# Reshaping a minibinder one side chain at a time

Our target was the methionyl-tRNA formyltransferase-like C-terminal domain-containing protein.

Target sequence: MRSYILLSEKQWHDELFMQLKDSIGGNWYRISDKAEFNLTRLNELHPDKIFIPHWSYIIPAEIFEKYECIVFHMTDLPFGRGGSPLQNLIALGHESTKISALRVVRGIDEGDIYCKRDLDLSGTAKEIFLRSVPEIASMIKEIIQEEPRPVPQRGDVVKFKRRAPSDSNVGQLKEIKELYNFIRMLDCEGYPNAFIENEHFRFEFTAGKIEDPNTISADVRIIKK

Starting minibinder: MTERERLIKEILELLEEIPEEHKEAKEKLRKIIEYLEKNPNMSDKAAEKAAKEAMKILEEVPVDGNSVLREIYSLTVKVRSGAKARQ

Co-folded model of the target and the binder:
């Protein structure tokens, strides 16, 4: 009987795990803690494949060389290698993207591609991450059922620049569409919300909505510095 | 300049780009990488051990899409692998 691991720190991947377990045969294991993702544990479970919709840590070579580790990156690779793919896509004005399922290798986002799916980038980052769940489920099902041979990436490599917490400061933005994109792309767990500040207060924005070409409405959280 | 020395120099340059939130890991890595830099005549076994220590520090830090930390790890793996191959 085949064994599979779903590895993710994200709570919204708990529903993904239940969907996969209910719809695909085999022994399914959920790992969400760094302490449980190690070679000793993996040697006990003997997974045939490890699916990684999100993971914040480096996967050691002793693991990805022994076990088939598959990650899901929100770009049309080789375009958009690197961190914060969703935020970088939205900041650049993209309205859609692909999710690429790829083999974990030594190079960042350089592994061979199993399959791709389209993903609409409307709404907040939180809404987009949730929208990706059924697409990732479909990709995992395809990978298990079809066992496609992954193929090398082809095309021009584009790498994304790093984003820092200060990059969430929207105080210097001059265009409504750009401001809307920053508010919505940072409206998720794990990133500082879009903000402005003065000497005494920080104003954090969520739930941004364009009311007309010159107006955004949003929720604001005000923090004393 | 040897391949090891070239890799170590590249790692040292990238260490300066590590974000402040990972300051503790940065300083631990700096000590190890500077040890490698300052001892070019160390045995391959000692170099392998030092590279493994640096790799373990990086494996315990959330890198969450941070390409600098991932790139440092990749270079450190090359230092370890090169030293192992020469044994």
């Amino acid at each position: 009987m085949r064994s599979y691991i779903l590895l993710s720190e994200k709570q919204w991947h708990d529903e993904l795990f239940m969907q996969l377990k209910d719809s695909i045969g085999g022994n399914w294991y959920r790992i969400s803690d760094k302490a449980e993702f190690n070679l000793t544990r993996l040697n006990e479970l003997h997974p045939d494949k490890i699916f990684i919709p999100h993971w914040s840590y480096i996967i050691p070579a002793e693991i990805f060389e022994k076990y088939e580790c598959i990650v899901f990156h929100m770009t049309d690779l080789p375009f958009g290698r690197g961190g914060s793919p969703l935020q970088n896509l939205i900041a650049l004005g993209h309205e859609s993207t692909k999710i690429s399922a790829l083999r974990v290798v030594r190079g960042i986002d350089e592994g061979d591609i199993y399959c791709k799916r389209d993903l609409d980038l409307s709404g907040t980052a939180k809404e987009i991450f949730l929208r990706s769940v059924p697409e990732i489920a479909s990709m995992i099902k395809e990978i298990i059922q079809e066992e496609p041979r992954p193929v090398p990436q082809r095309g021009d490599v584009v790498k994304f620049k790093r984003r820092a917490p200060s990059d969430s400061n929207v105080g210097q933005l001059k265009e409504i569409k750009e401001l809307y994109n920053f508010i919505r792309m940072l409206d998720c767990e794990g990133y500082p919300n879009a903000f402005i500040e003065n000497e005494h207060f920080r104003f954090e924005f969520t739930a941004g909505k364009i009311e007309d070409p010159n107006t955004i409405s949003a929720d604001v959280r005000i923090i004393k510095k | 300049m040897t391949e090891r020395e070239r890799l170590i120099k590249e790692i040292l340059e990238l260490l300066e780009e590590i974000p402040e939130e990972h300051k503790e890991a940065k300083e631990k890595l700096r000590k190890i990488i500077e040890y490698l830099e300052k001892n070019p005549n160390m045995s391959d076994k000692a170099a392998e051990k030092a590279a493994k220590e640096a790799m373990k520090i990086l494996e315990e830090v959330p890198v969450d899409g941070n390409s600098v930390l991932r790139e440092i790890y990749s270079l450190t793996v090359k230092v370890r692998s090169g030293a192992k191959a020469r044994q």

Structures and outcomes alike were computed, so any claim about binding reflects predicted interface quality, untested by experiment.

## E60->L

In terms of predicted binding, E60->L was neither a gain nor a loss relative to the parent, our starting design. The glutamate, in the binder's third helix, had formed a salt bridge with target K34, whereas leucine only grazed K34 and Y57. Elsewhere, binder S81 gained a hydrogen bond to target R106. The bridge seemed dispensable, but we kept the parent.

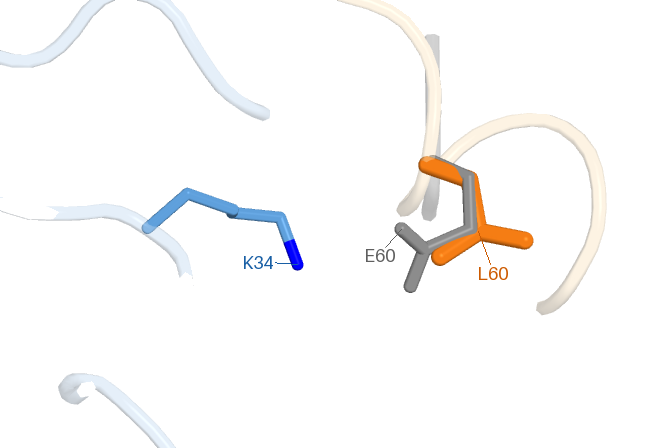
E60->L beside target K34, with the old side chain gray, the new one orange and target residues blue. These views use one predicted model apiece and draw its polar contacts as dashes; the text goes by what most predictions agree on, which may be fewer bonds.

## E59->D

The E59->D variant looked, in the model, like a far worse binder than the parent. This third-helix glutamate had rested against target P60. Aspartate lost that contact, and its backbone hydrogen-bonded to target K34 instead. The charge was the same, so glutamate's extra reach probably mattered.

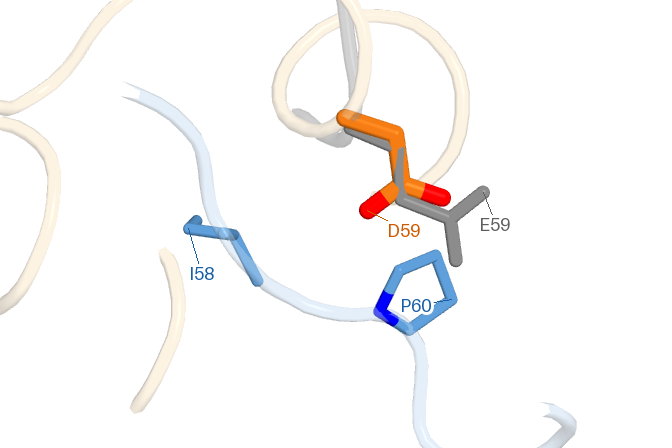
E59->D with target I58 and P60.

## V63->F

The computed verdict on V63->F was improved binding. In the loop between the binder's third and fourth helices, valine had paired its backbone with that of target S56 and leaned on I58. Phenylalanine kept both interactions and spread onto target S56 and Y57, as a broad ring can. The pose also shifted, and binder E71 gained a salt bridge with target R162, so the benefit may not have been purely local. This became the parent.

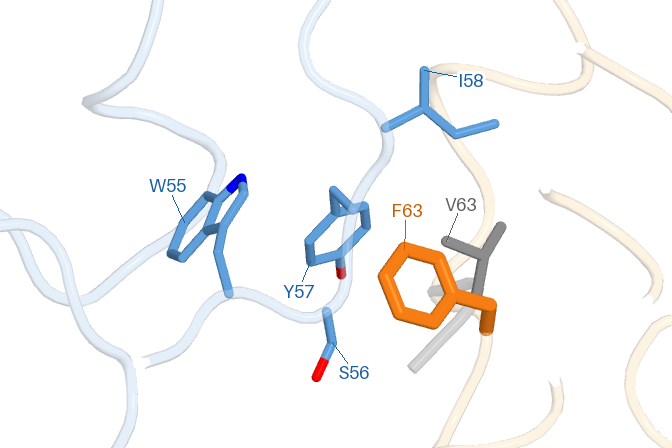
V63->F with target W55, S56, Y57 and I58.

## V77->L

Judged against the parent, V77->L conferred no change in predicted binding. Valine, in the fourth helix, had lain against target R106, and the longer leucine also reached A61. Binder Y73 and S74 gained hydrogen bonds to the backbones of target A61 and R106, respectively, and binder K78 settled against R106. The added contacts brought no clear advantage, and the parent stayed.

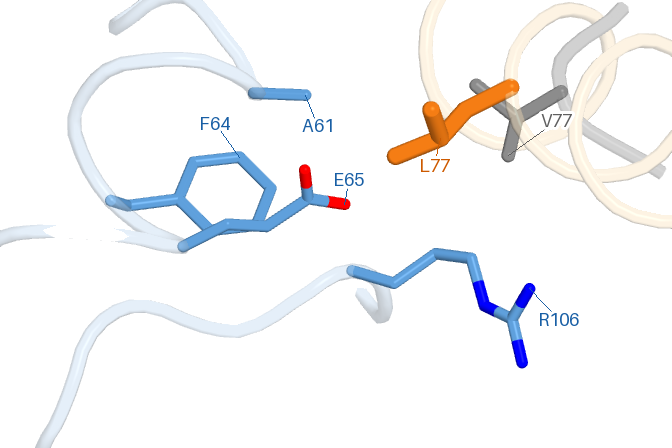
V77->L with target A61, F64, E65 and R106.

## P62->G

Once P62->G was made, the predicted interaction with the target was severely undermined. This loop proline had sat against target Y57, but with glycine there was no reliable pose to inspect. Removing the side chain presumably cost that packing and may have left the loop too flexible.

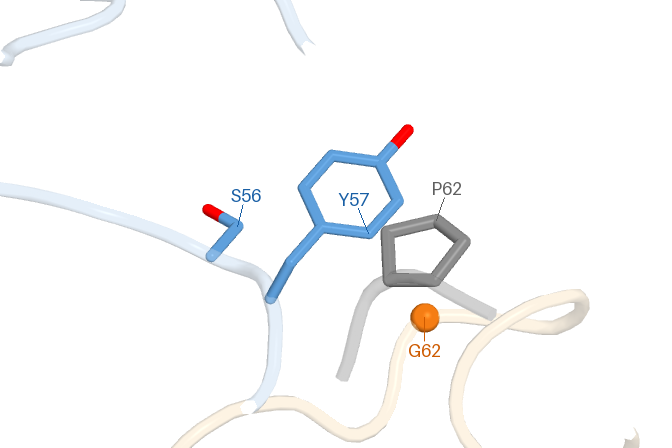
P62->G laid onto the parent's pose, with target S56 and Y57.

## G65->T

Computationally, the binder carrying G65->T bound unfavorably compared with the parent. Further along the same loop, the glycine backbone had hydrogen-bonded to target S84. Threonine gave up that bond and touched target Y191 instead. Its branched side chain may have kept the backbone from approaching as glycine's did.

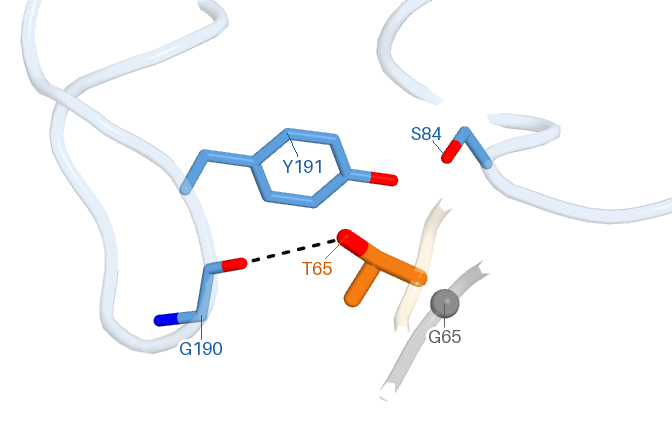
G65->T with target S84, G190 and Y191.

## E59->A + P62->D

In terms of predicted binding, E59->A + P62->D was a long step backward from the parent. Binder E59 and P62 had packed against target P60 and Y57, respectively, and the variant could not be placed with confidence. Alanine lacks glutamate's reach, and aspartate offers little nonpolar surface to a tyrosine ring. Either or both could have been responsible.

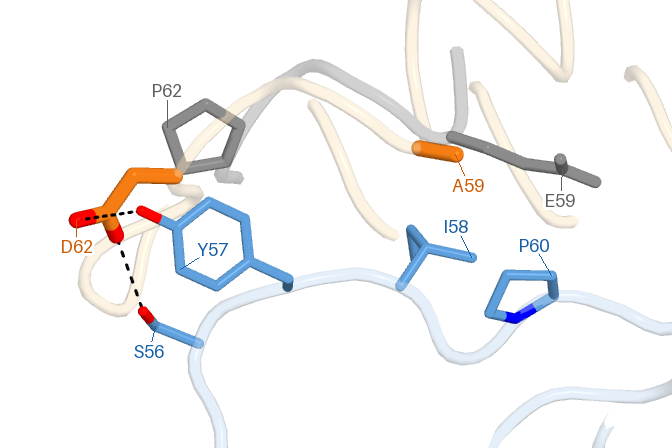
E59->A + P62->D with target S56, Y57, I58 and P60.

## L69->I

The L69->I variant looked, by prediction, like a better binder than the parent. Both side chains, near the start of the fourth helix, only brushed target I58, so the contacts did not explain the gain. Isoleucine branches closer to the backbone and might have subtly changed how the helix sat. We carried it forward alongside F63.

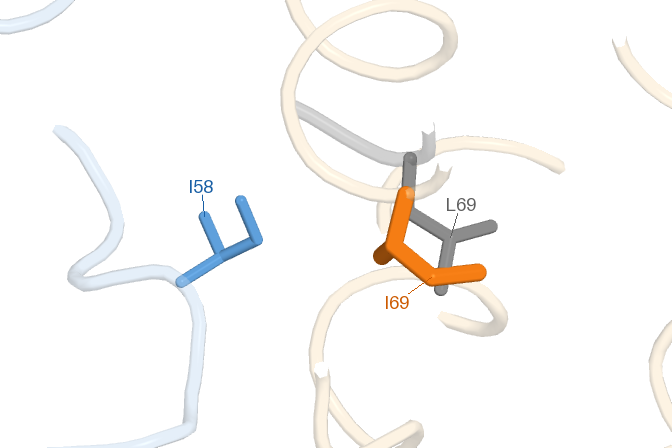
L69->I with target I58.

## P62->K

The modelled verdict on P62->K was unchanged binding. Lysine maintained proline's packing against target Y57 and also touched S56. The loop evidently did not require proline's rigid ring, perhaps because lysine's long hydrocarbon stem supplied a surface that glycine could not. The parent kept its proline.

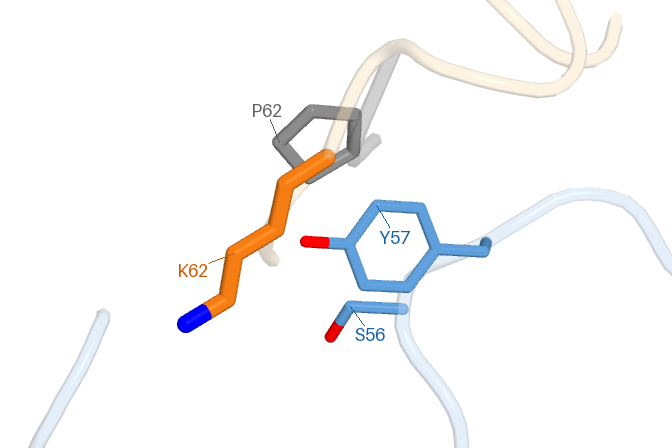
P62->K with target S56 and Y57.

## Y73->L

Judged against the parent, Y73->L conferred greatly diminished binding in the prediction. The tyrosine, in the fourth helix, had pressed against target I58, and with leucine no dependable pose emerged. Hydrophobic character alone was apparently insufficient, and the ring's shape, its length or its hydroxyl may have been needed.

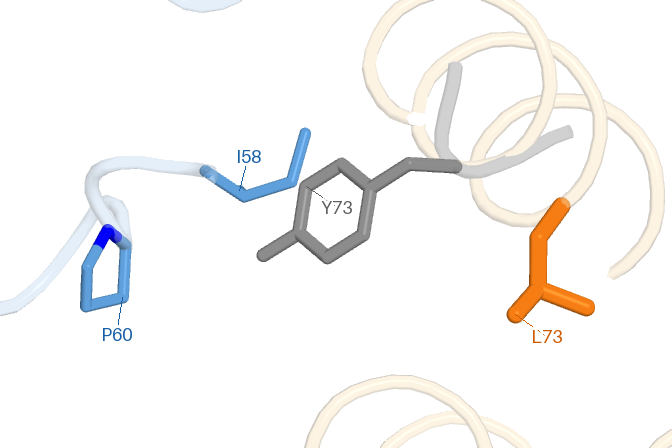
Y73->L laid onto the parent's pose, with target I58 and P60.

## E60->D + P62->K

Once E60->D + P62->K was made, the predicted interaction was preserved as in the parent. The shorter aspartate still formed the salt bridge with target K34, while lysine again lay against target S56 and Y57. Notice the contrast with binder position 59, where the same shortening had been so costly. Neither replacement was kept.

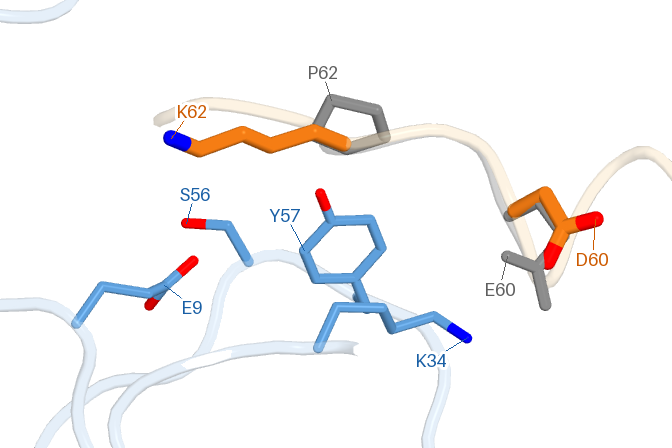
E60->D + P62->K with target E9, K34, S56 and Y57.

## E71->I

Computationally, the binder carrying E71->I bound very unfavorably compared with the parent. This fourth-helix glutamate had formed a salt bridge with target R162, which isoleucine cannot do. The binder adopted a different pose, with isoleucine only skimming target G107 and I108. Unlike the bridge to K34, this one seemed to help hold the binder in position.

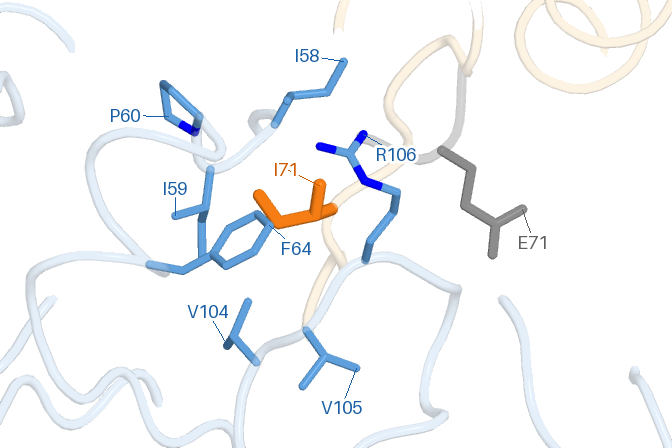
E71->I, the parent laid onto the new pose, with target residues including I58, F64 and R106.

## V77->F

In terms of predicted binding, V77->F was neither an advance nor a setback relative to the parent. Phenylalanine rested on target R106 as valine had, and binder N66 gained a hydrogen bond to the backbone of target R163. There appeared to be room for a ring but no reward for it, so valine stayed.

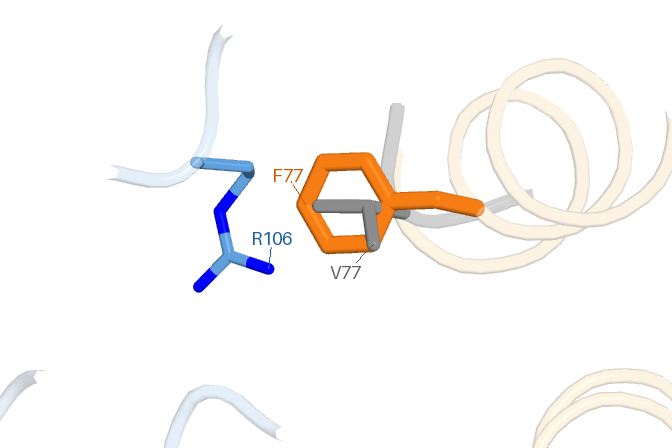
V77->F with target R106.

## F63->V

The F63->V variant looked, in the model, like a worse binder than the parent. Restoring valine preserved the backbone hydrogen bond with target S56 and the packing against S56, Y57 and I58. The partners were the same, so they could not account for the loss, though the larger ring may have covered them more fully. The result supported keeping phenylalanine.

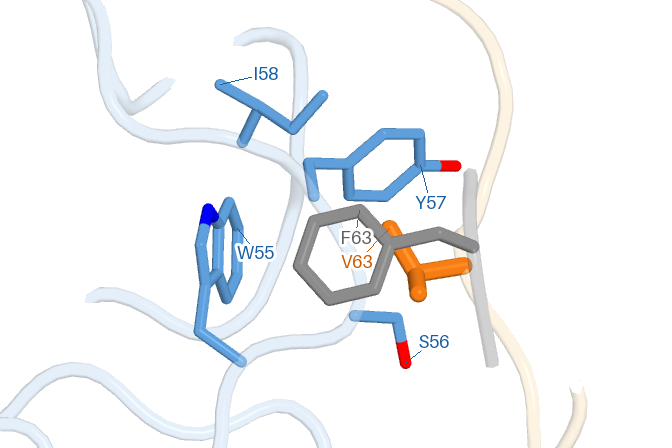
F63->V with target W55, S56, Y57 and I58.

## V68->I + V77->T

The computed verdict on V68->I + V77->T was unchanged binding. In the fourth helix, isoleucine took over valine's contact with target R162, and threonine took over the other valine's contact with target R106. An arginine offers a long, partly nonpolar flank, which seemed to accept these modest changes in size and polarity. The parent was retained.

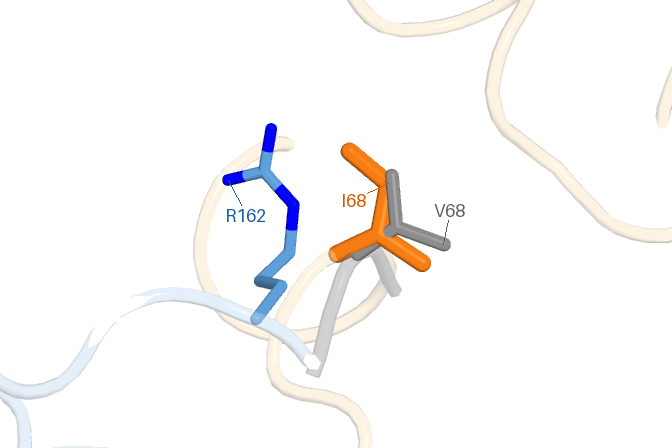
V68->I with target R162.

## P62->K + Y73->T

Judged against the parent, P62->K + Y73->T conferred sharply reduced binding in the prediction. Lysine still contacted target S56 and Y57, but the pose was different, and threonine had lost tyrosine's hold on target I58 and merely brushed R106. Since P62->K alone had been neutral in this parent, losing the tyrosine was the likely cause, in keeping with Y73->L.

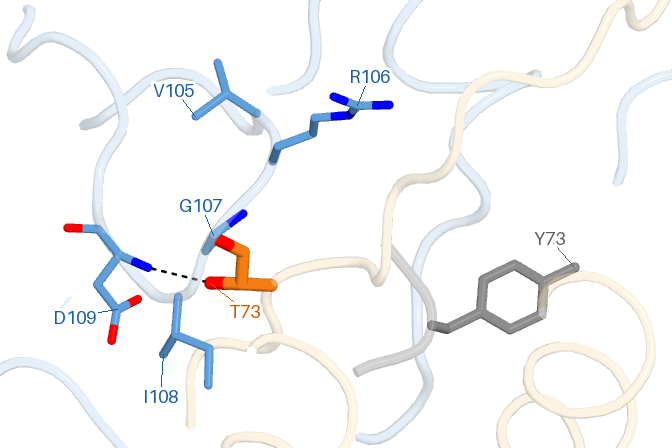
Y73->T, the parent laid onto the new pose, with target V105, R106, G107, I108 and D109.

## V77->L + S81->D

Once V77->L + S81->D was made, the predicted interaction with the target was strengthened. Leucine extended valine's contact with target R106 to A61 and F64. Further along the fourth helix, serine had lacked a steady partner, whereas aspartate formed a salt bridge with R106, despite lying near the target's negatively charged E65.

Elsewhere, binder I69 settled onto target I58, binder Y73 and S74 hydrogen-bonded to the backbones of target A61 and R106, and binder R80 no longer sat close to the like charge of R106. V77->L alone had been neutral in an earlier parent, which hinted at a role for aspartate, but S81->D was never isolated. The pair became the new parent.

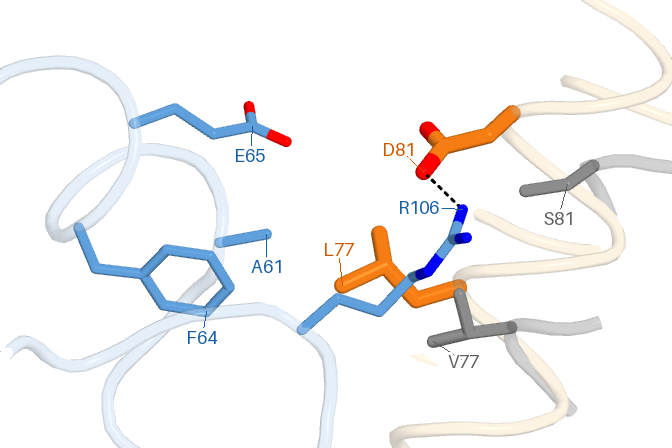
V77->L + S81->D with target A61, F64, E65 and R106.

## S67->P

Computationally, the binder carrying S67->P bound comparably to the parent. Serine, in the loop just before the fourth helix, had only grazed target G83 and R162. Proline packed against R162, but binder V68 lost its own contact with that arginine. One contact seemed to have been traded for another, and we kept serine.

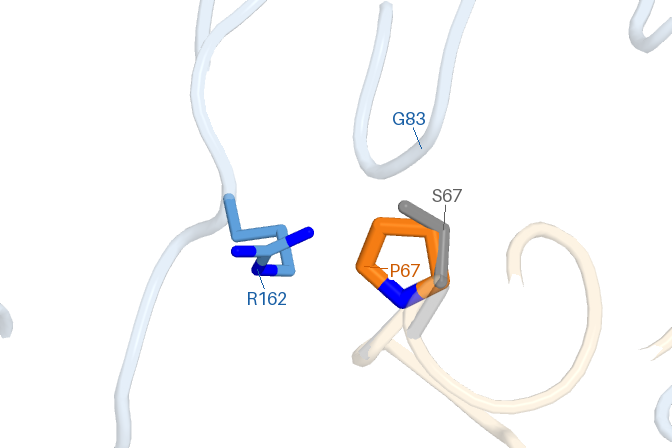
S67->P with target G83 and R162.

## The best design

The best design carried V63->F + L69->I + V77->L + S81->D. It was predicted to bind far better than the starting design, with a confidently modelled interface.

Final sequence: MTERERLIKEILELLEEIPEEHKEAKEKLRKIIEYLEKNPNMSDKAAEKAAKEAMKILEEVPFDGNSVIREIYSLTLKVRDGAKARQ

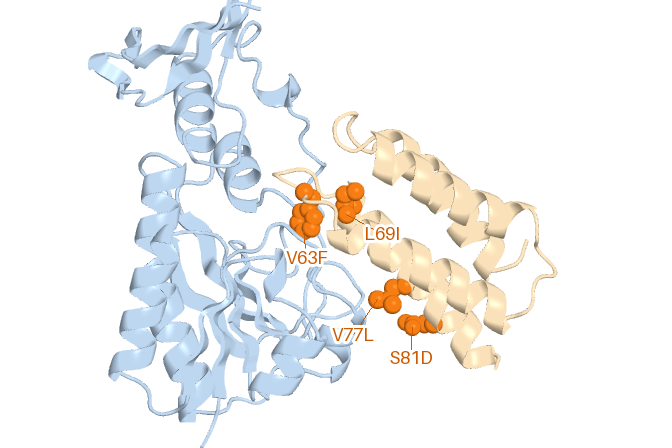
The final complex, with the target pale blue, the binder pale orange and the side chains that differ from the start as orange spheres.

## What this target wanted

The predictions favored close packing on the target's S56, Y57 and I58 loop and neighboring P60. That meant glutamate at binder position 59, proline or lysine at 62, phenylalanine over valine at 63, isoleucine over leucine at 69 and tyrosine at 73. Backbone hydrogen bonds accompanied this packing, from binder F63 to target S56 and from binder G65 to target S84.

They also favored acidic partners for the target's arginines. Binder E71 paired with R162, joined in the final design by binder E17. Binder D81 paired with R106 and was favored together with L77, which lay against target A61, F64 and R106. Salt bridges from binder R70 to target D109 and binder R80 to target E65 were also present, though never probed. Binder positions 60, 67, 68 and 77 tolerated the alternatives tried.

The changes to avoid, by these predictions, were shortening binder E59, putting glycine at 62 or threonine at 65, removing the charge at 71, and exchanging Y73 for a smaller, nonaromatic side chain.